# Tuning a minibinder against a Clostridium integrase domain

The target is a phage integrase N-terminal SAM-like domain-containing protein from Clostridium.

Target sequence: MLINEVLKEFIFDCEIRKISPRTLKSYRNNNQRFFNYSEKEFNVTELEEFSHWHIKQYFRFLIDKGLKETYVNGVLKSMRAFFLYTGEIAGNTCPFHFPV

Starting minibinder: MSSAQKSAFVRVGFEVKGAIQDRLERQGYSYDEALAKVKELQELVQEAKATGDVSIFEEFRRRAIEKAEATGDPELVAEVRDKLDALREKLQ

Modelled complex:
């Protein structure tokens, strides 16, 4: 599954669940930035290719840029919401589990 | 390889490479030094993704175990062996 297509499905699911427009923007933008980083750095674009290591590298990258903890926590929340959604729809077919 | 097999190889390949890379950094290598030591593992993952050639797995496994052994960390070697044994089963 192309992760960018899964993101579109996630945002649509959030819209029908009446998630606020401000939160939708954060979810879309923060996850899209992570996917762009992962494609550029590691050439991974399919949901099933991702591991906890990729997430760790992205947060290292954000922290090394000197971004504030509150910003990084907002990114974490957005990515957690997305990968929880992917676990819900994939069931046991997606081995990826977002770190707590 | 099937699409599912390629995705599993990519995911597990990065897990293995990342574990070795992380261990090297804990031993005092810089990010760039640790990356350079495992770069060929990432190249093999990319080649397997691009070509679908399952024979790349055994070369990846051999080199990954060699690099893990070179760290002198037997727990890392066991982790790498376990992950790659599980991946081999998925590739059959």

All structures and binding effects here are computed estimates that await experimental testing.

## F14H/Q21N/D22G

The starting design is the first parent, the best design so far. On its first helix, F14 rests against target F42, V44, W53 and H54, Q21 grazes target W53, and D22 forms a salt bridge with target K56. Which way do these changes move binding?

Result: Predicted binding deteriorates sharply, and the parent stays. No reliable pose emerges. Losing nonpolar packing and a charge pair together may be responsible.

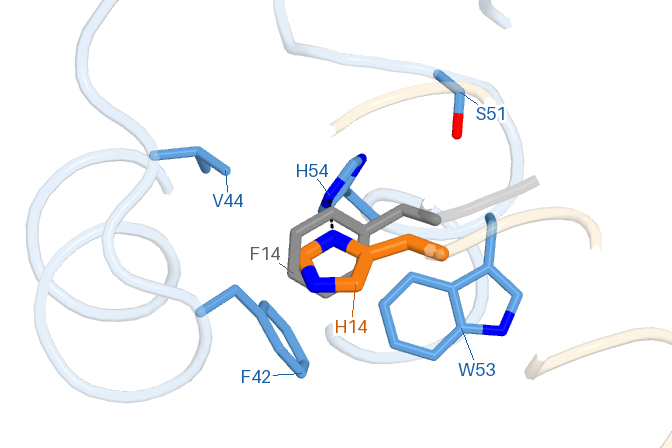
F14H beside target F42, V44, S51, W53 and H54, with the old side chain gray, the new one orange and target residues blue. Each close-up shows one of several predicted models, with close polar atoms joined by dashes; the text counts only contacts that most of the models share.

## E15D/D22S

Binder E15 lies against target S51, while D22 pairs with target K56. How does this candidate compare with the parent?

Result: It is predicted to bind more weakly and is dropped. D15 hydrogen-bonds to target S51, but S22 hardly reaches target K56. The missing salt bridge plausibly outweighs the gain, though contacts also shift elsewhere.

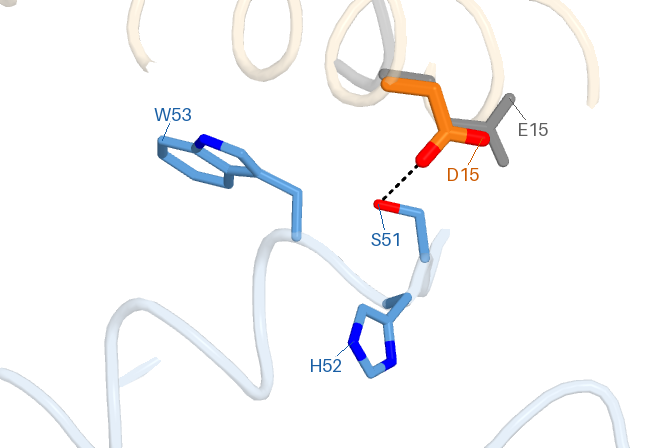
E15D with target S51, H52 and W53.

## R11F/Y31E/Q42S

Binder R11 sits against target E49, F50 and S51. On the second helix, Y31 brushes target Q57 and R60, and Q42 brushes target E41 and F42. Do these changes enhance affinity?

Result: No, computed affinity is greatly diminished, so the parent stays. Without a dependable pose, contacts cannot show which change is responsible.

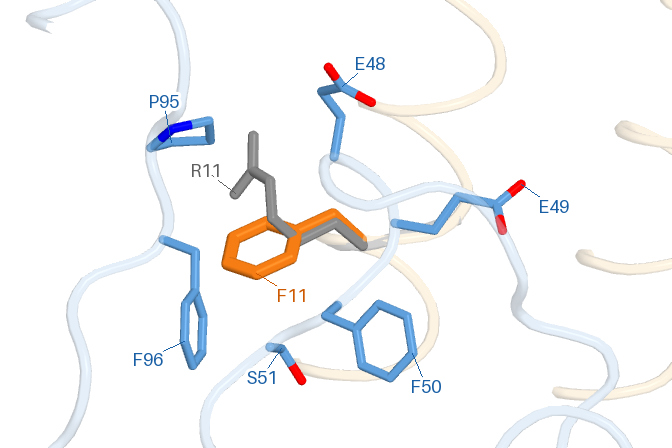
R11F overlaid on the parent's pose, with target E48, E49, F50, S51, P95 and F96.

## K17Q/Q42D/K49E

Binder K17 leans on target W53, and Q42 skims target E41 and F42. Binder K49 hydrogen-bonds to the target's N43 backbone and forms a salt bridge with its E49. What happens to affinity?

Result: Predicted affinity falls steeply, and the candidate, which has no settled pose, is discarded. Both new carboxylates would lie near target glutamates, making repulsion a likely cause.

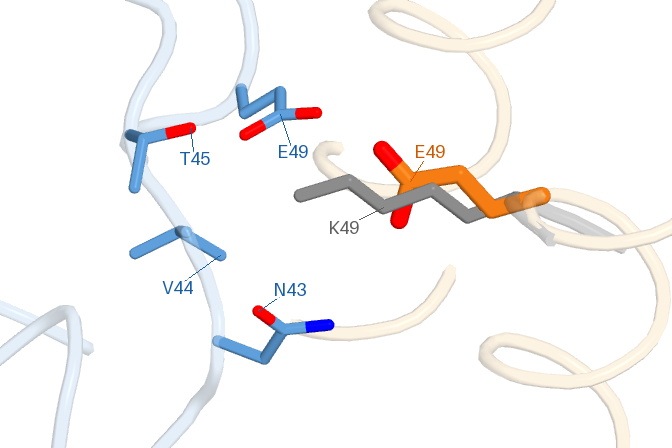
K49E overlaid on the parent's pose, with target N43, V44, T45 and E49.

## E15S/K17I

Binder E15 and K17 contact target S51 and W53, respectively. If you were choosing a design to order, would you expect better or worse binding here?

Result: Predicted binding is worse, and the parent stays. I17 still meets target W53, but S15 only grazes target S51, and binder F14 loses its packing against target F42 and V44. The reduced packing may explain the decline.

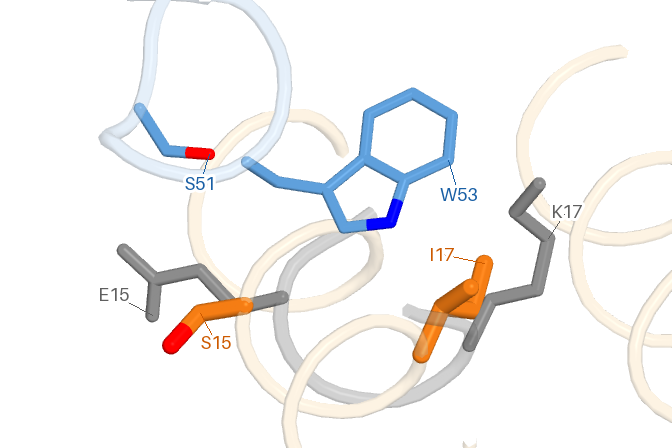
K17I and E15S with target S51 and W53.

## V10T/E15N/D22S

Binder V10 rests on target E49, E15 on target S51, and D22 pairs with target K56. Does binding move up or down?

Result: Modelled binding goes far down, with no trustworthy pose, and the changes are dropped. Removing two acidic groups may weaken the first helix's hold, although V10T could also contribute.

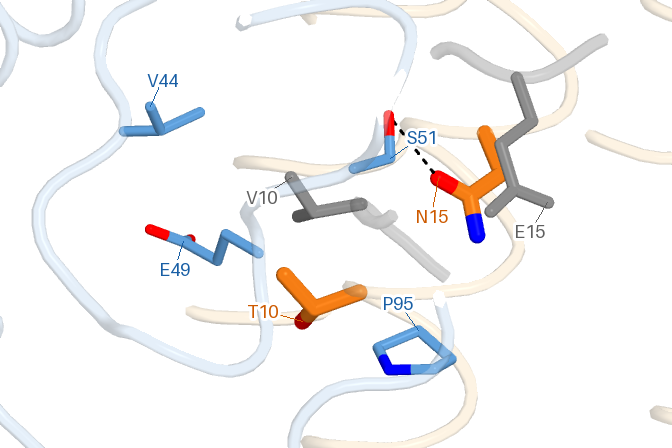
E15N and V10T with target V44, E49, S51 and P95.

## Y31K/Q46N

Binder Y31 lightly touches target Q57 and R60, while Q46 hydrogen-bonds to the target's F42 backbone and to its N43. How does binding compare with the parent's?

Result: The candidate is predicted to bind more tightly and becomes the parent. K31 forms a salt bridge with target D64, whereas the shorter N46 gives up those hydrogen bonds. The new charge pair is a plausible benefit, but neither change is tested alone.

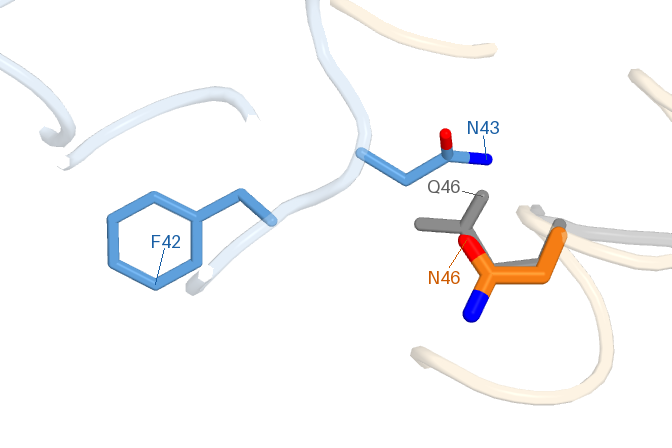
Q46N with target F42 and N43.

## S7A/N46Y

Binder S7 sits against target E48, and N46 just reaches target F42 and N43. Does this candidate show enhanced affinity?

Result: Yes, predicted affinity is enhanced, and both changes carry forward. A7 keeps the contact with target E48. Y46 lies against target F42 and N43 and restores the hydrogen bond to that phenylalanine's backbone. Its ring may fill space that asparagine leaves open, while alanine may steady the first helix.

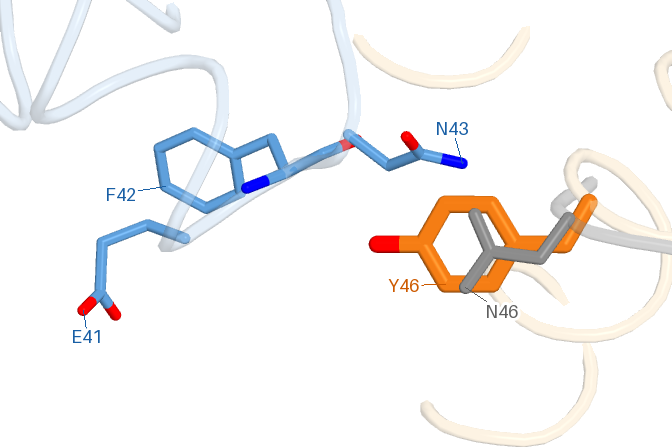
N46Y with target E41, F42 and N43.

## R11F/F14G/K17M

In this parent, R11 contacts target E49, F50, S51 and P95. F14 rests against target F42, V44, W53 and H54, and K17 grazes target W53. What do these changes do to affinity?

Result: They raise computed affinity, and the candidate becomes the parent. F11 packs against target E49, S51, P95 and F96, and M17 against target W53, while G14 makes little contact. Binder E15 gains hydrogen bonds to target H52, and Q21 to target W53.

Removing the ring at 14 may let the helix settle so that its other side chains fit better. R11F also appears in a discarded candidate, so a combination's fate says little about any single member.

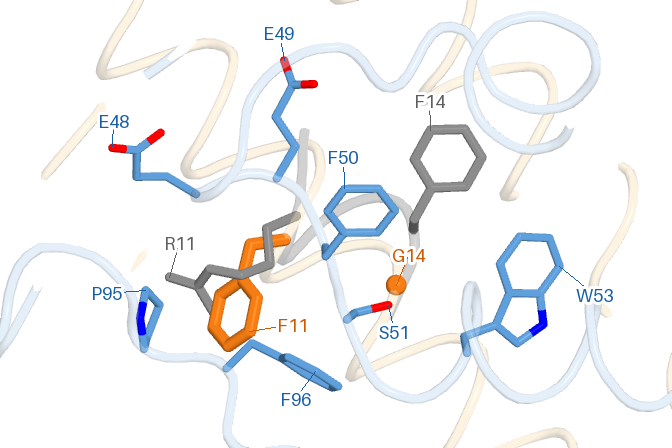
R11F and F14G with target E48, E49, F50, S51, W53, P95 and F96.

## L35M/Q42H/A50P

Binder L35 brushes target W53, Q57 and R60, Q42 now rests on target W53, and A50 skims target N43. Should you expect better or worse binding?

Result: Predicted binding is far worse, and the parent stays. M35 and H42 both gain packing, and H42 hydrogen-bonds to target H54, but the binder shifts and its F11 leaves target E49, S51 and P95. Proline may distort the second helix, or the new contacts may favor a poorer placement.

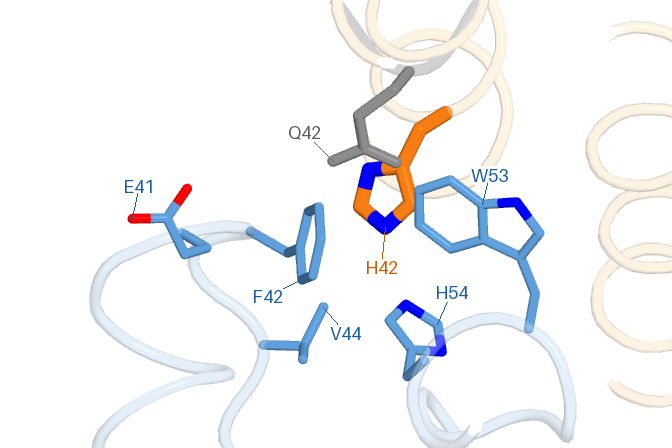
Q42H with target E41, F42, V44, W53 and H54.

## D32Q/L35W

Binder D32 has no lasting target contact, and L35 only skims target W53, Q57 and R60. In which direction does binding move?

Result: Computed binding deteriorates greatly, and neither change is kept. W35 lies against target W53 and Q32 grazes target D64, but binder F11 loses target P95 and F96. Accommodating the bulky tryptophan may cost better packing elsewhere.

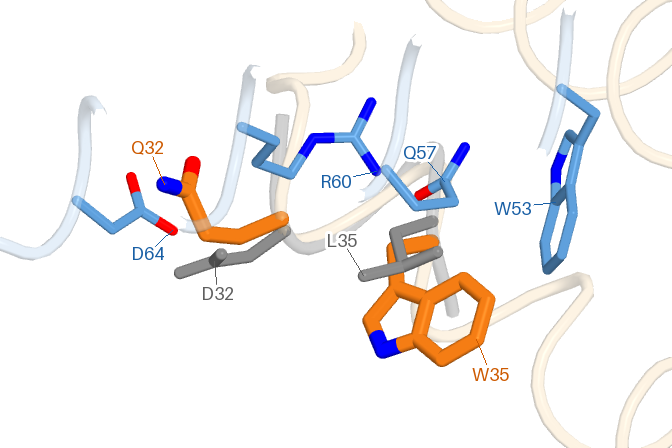
L35W and D32Q with target W53, Q57, R60 and D64.

## V10H/Y46H

Binder V10 touches target E49, and Y46 covers target F42 and N43. How does a candidate with histidine at both positions compare?

Result: It is predicted to bind far more weakly and is set aside. H10 packs against target E49 and H46 hydrogen-bonds to it, but in an altered pose where binder F11 loses target E49, S51 and P95. The histidines may draw the binder out of register.

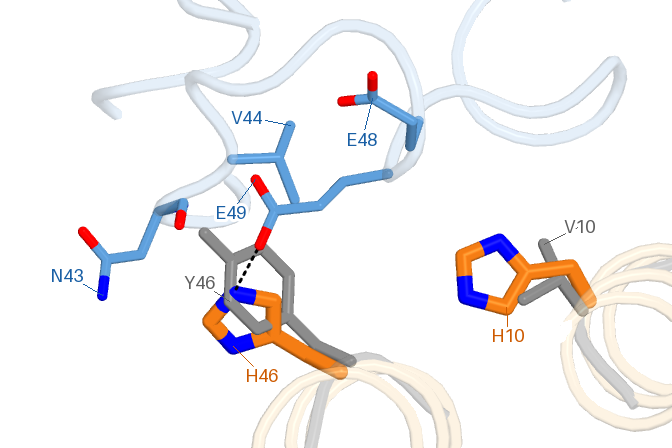
Y46H and V10H, with the parent overlaid on the candidate's pose, beside target N43, V44, E48 and E49.

## F11D/M17L

Binder F11 nestles against target E49, S51, P95 and F96, and M17 against target W53. Is affinity enhanced?

Result: No, predicted affinity is much diminished, with no reliable pose, and the parent stays. Aspartate would remove the ring's packing and bring negative charge near target E49, a likely penalty whatever M17L contributes.

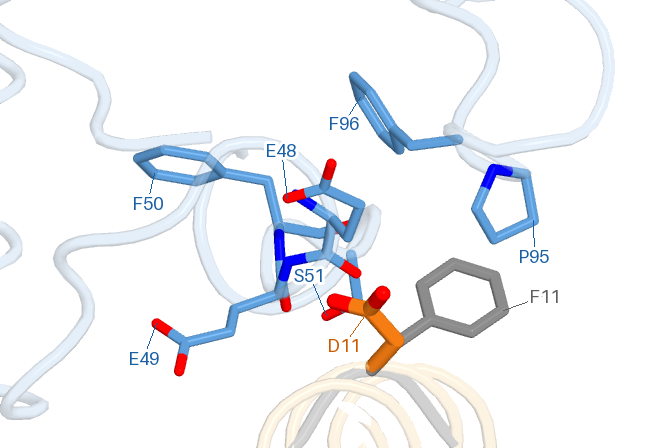
F11D overlaid on the parent's pose, with target E48, E49, F50, S51, P95 and F96.

## F11L/K49I

Binder F11 occupies that same patch. Binder K49 hydrogen-bonds to target T45 and the target's N43 backbone, and pairs with target E49. What do two aliphatic replacements do to affinity?

Result: They greatly reduce modelled affinity and are dropped. No convincing pose emerges. Isoleucine cannot supply lysine's polar bonds, and leucine may cover less surface than phenylalanine; either could matter.

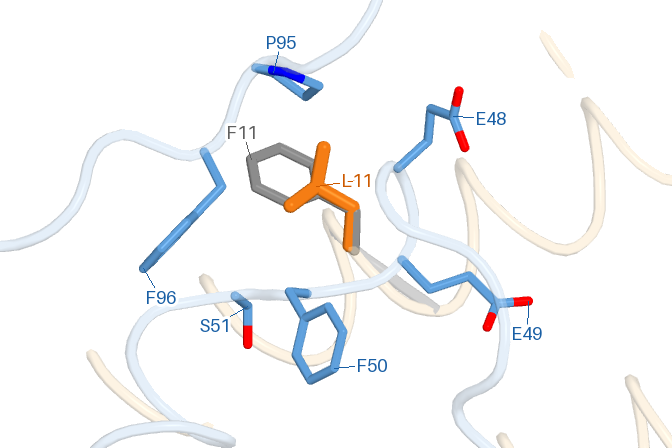
F11L overlaid on the parent's pose, with target E48, E49, F50, S51, P95 and F96.

## G14A/E15R

Binder G14 faintly contacts target S51, W53 and H54. E15 rests against target S51 and hydrogen-bonds to target H52. Would this candidate bind better or worse?

Result: It is predicted to bind far worse, so the parent stays. A14 meets target W53, but R15 lacks the hydrogen bonds, and binder F11 loses target E49 and F96. Arginine cannot replace a carboxylate as an acceptor, and the added methyl may also nudge the helix outward.

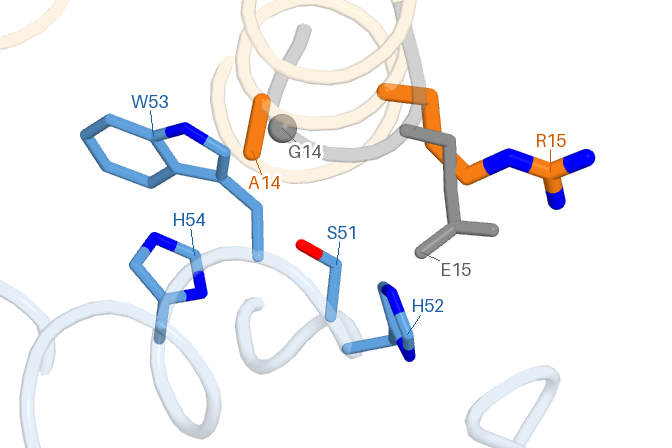
G14A and E15R with target S51, H52, W53 and H54.

## E25P/Q42K/A50V

Binder E25 forms a salt bridge with target K56, Q42 leans on target W53, and A50 brushes target N43. Which way does binding go?

Result: Predicted binding falls sharply, without a credible pose, and the candidate is discarded. Proline removes a charge pair and may disrupt the first helix, though the other changes cannot be cleared.

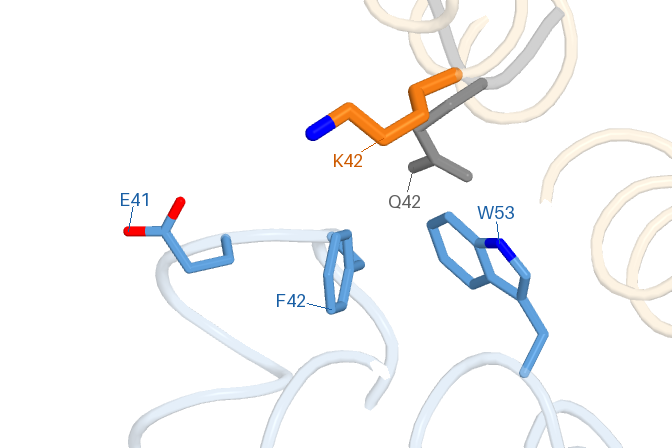
Q42K with target E41, F42 and W53.

## E15D/K49S

Binder E15 bonds to both the backbone and side chain of target H52, while K49 engages target N43, T45 and E49. How does binding compare with these shorter side chains?

Result: It is computed to be far weaker, and the parent stays. In a shifted pose, D15 still bonds to target H52 but not its backbone, and S49 merely grazes target E48 and E49. Reach seems to matter as well as charge.

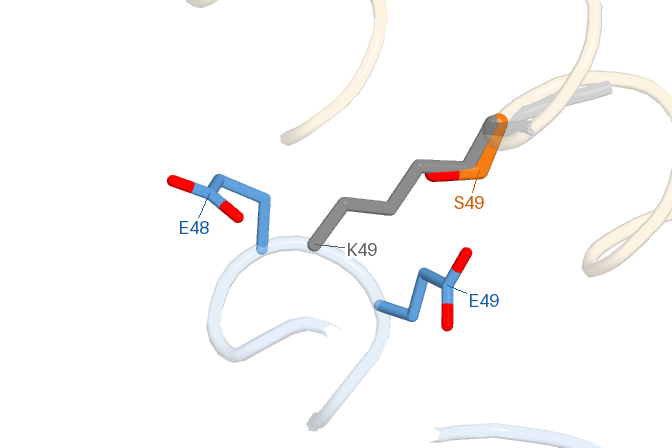
K49S, with the parent overlaid on the candidate's pose, beside target E48 and E49.

## A7H/Q42V

Binder A7 lies against target E48, and Q42 against target W53. Do these changes enhance affinity?

Result: No, predicted affinity is greatly diminished, and both are dropped. H7 spreads across target E46, E48 and E49, and V42 meets target F42 and W53. However, binder E15 loses its hold on target S51 and H52, which probably costs more than the added packing returns.

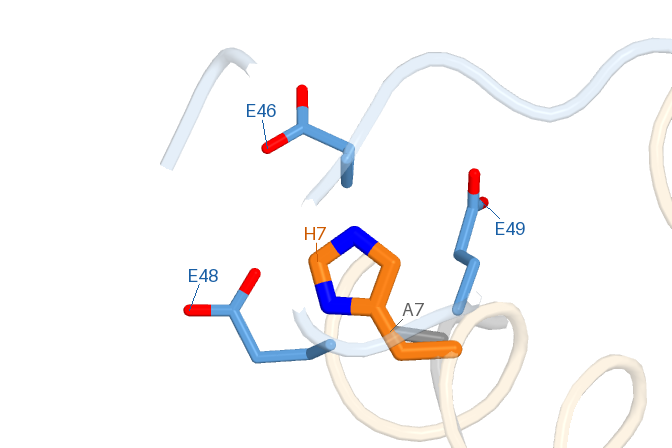
A7H with target E46, E48 and E49.

## G18S/Y46A

Binder G18 just touches target W53, and Y46 rests on target F42 and N43. What happens to affinity?

Result: Computed affinity drops steeply, and the parent stays. S18 only brushes target W53 and K56, and A46 makes no stable contact. The binder shifts, bringing its K31 near the like-charged target R60. Losing the tyrosine's support may allow this slide.

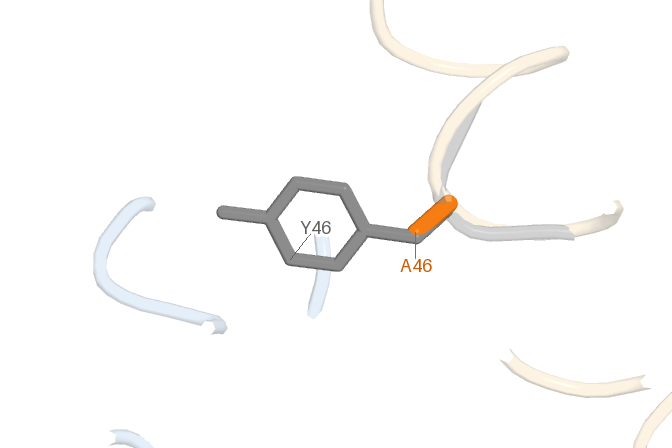
Y46A, with the parent overlaid on the candidate's pose and no target residue near enough to draw.

## What the predictions favor

The best design comes from the R11F/F14G/K17M candidate and carries S7A/R11F/F14G/K17M/Y31K/Q46Y overall. It is predicted to bind far better than the start, with a confidently modelled interface.

Final sequence: MSSAQKAAFVFVGGEVMGAIQDRLERQGYSKDEALAKVKELQELVYEAKATGDVSIFEEFRRRAIEKAEATGDPELVAEVRDKLDALREKLQ

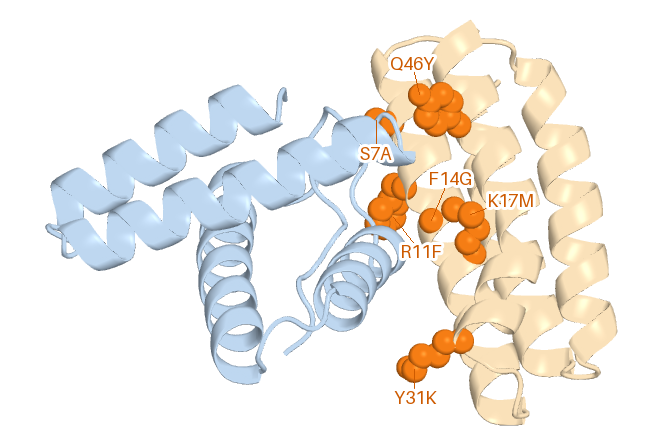
The final complex, with the target pale blue, the binder pale orange and side chains that differ from the start as orange spheres.

On the binder's first helix, the predictions favor compact A7 and V10 against target E48 and E49, and an aromatic ring at 11 reaching target P95 and F96, combined with glycine at 14. Glutamate at 15 has the length to bond with target H52. Flexible, nonpolar M17 and polar Q21 meet target W53, and acidic D22 and E25 pair with target K56.

On the second helix, they favor Q42 against target W53, a large aromatic at 46 over target F42 and N43, and lysine at 49 for target N43, T45 and E49. Binder K31, first modelled with target D64, ends up against target R60, hydrogen-bonding through its own backbone.

Because the changes come in groups, these preferences are inferences. The predictions argue against helix prolines, acidic groups facing target E49, and shortening binder positions 15, 22 or 49. They also disfavor extra packing that comes at the expense of the contacts made by binder F11 and E15.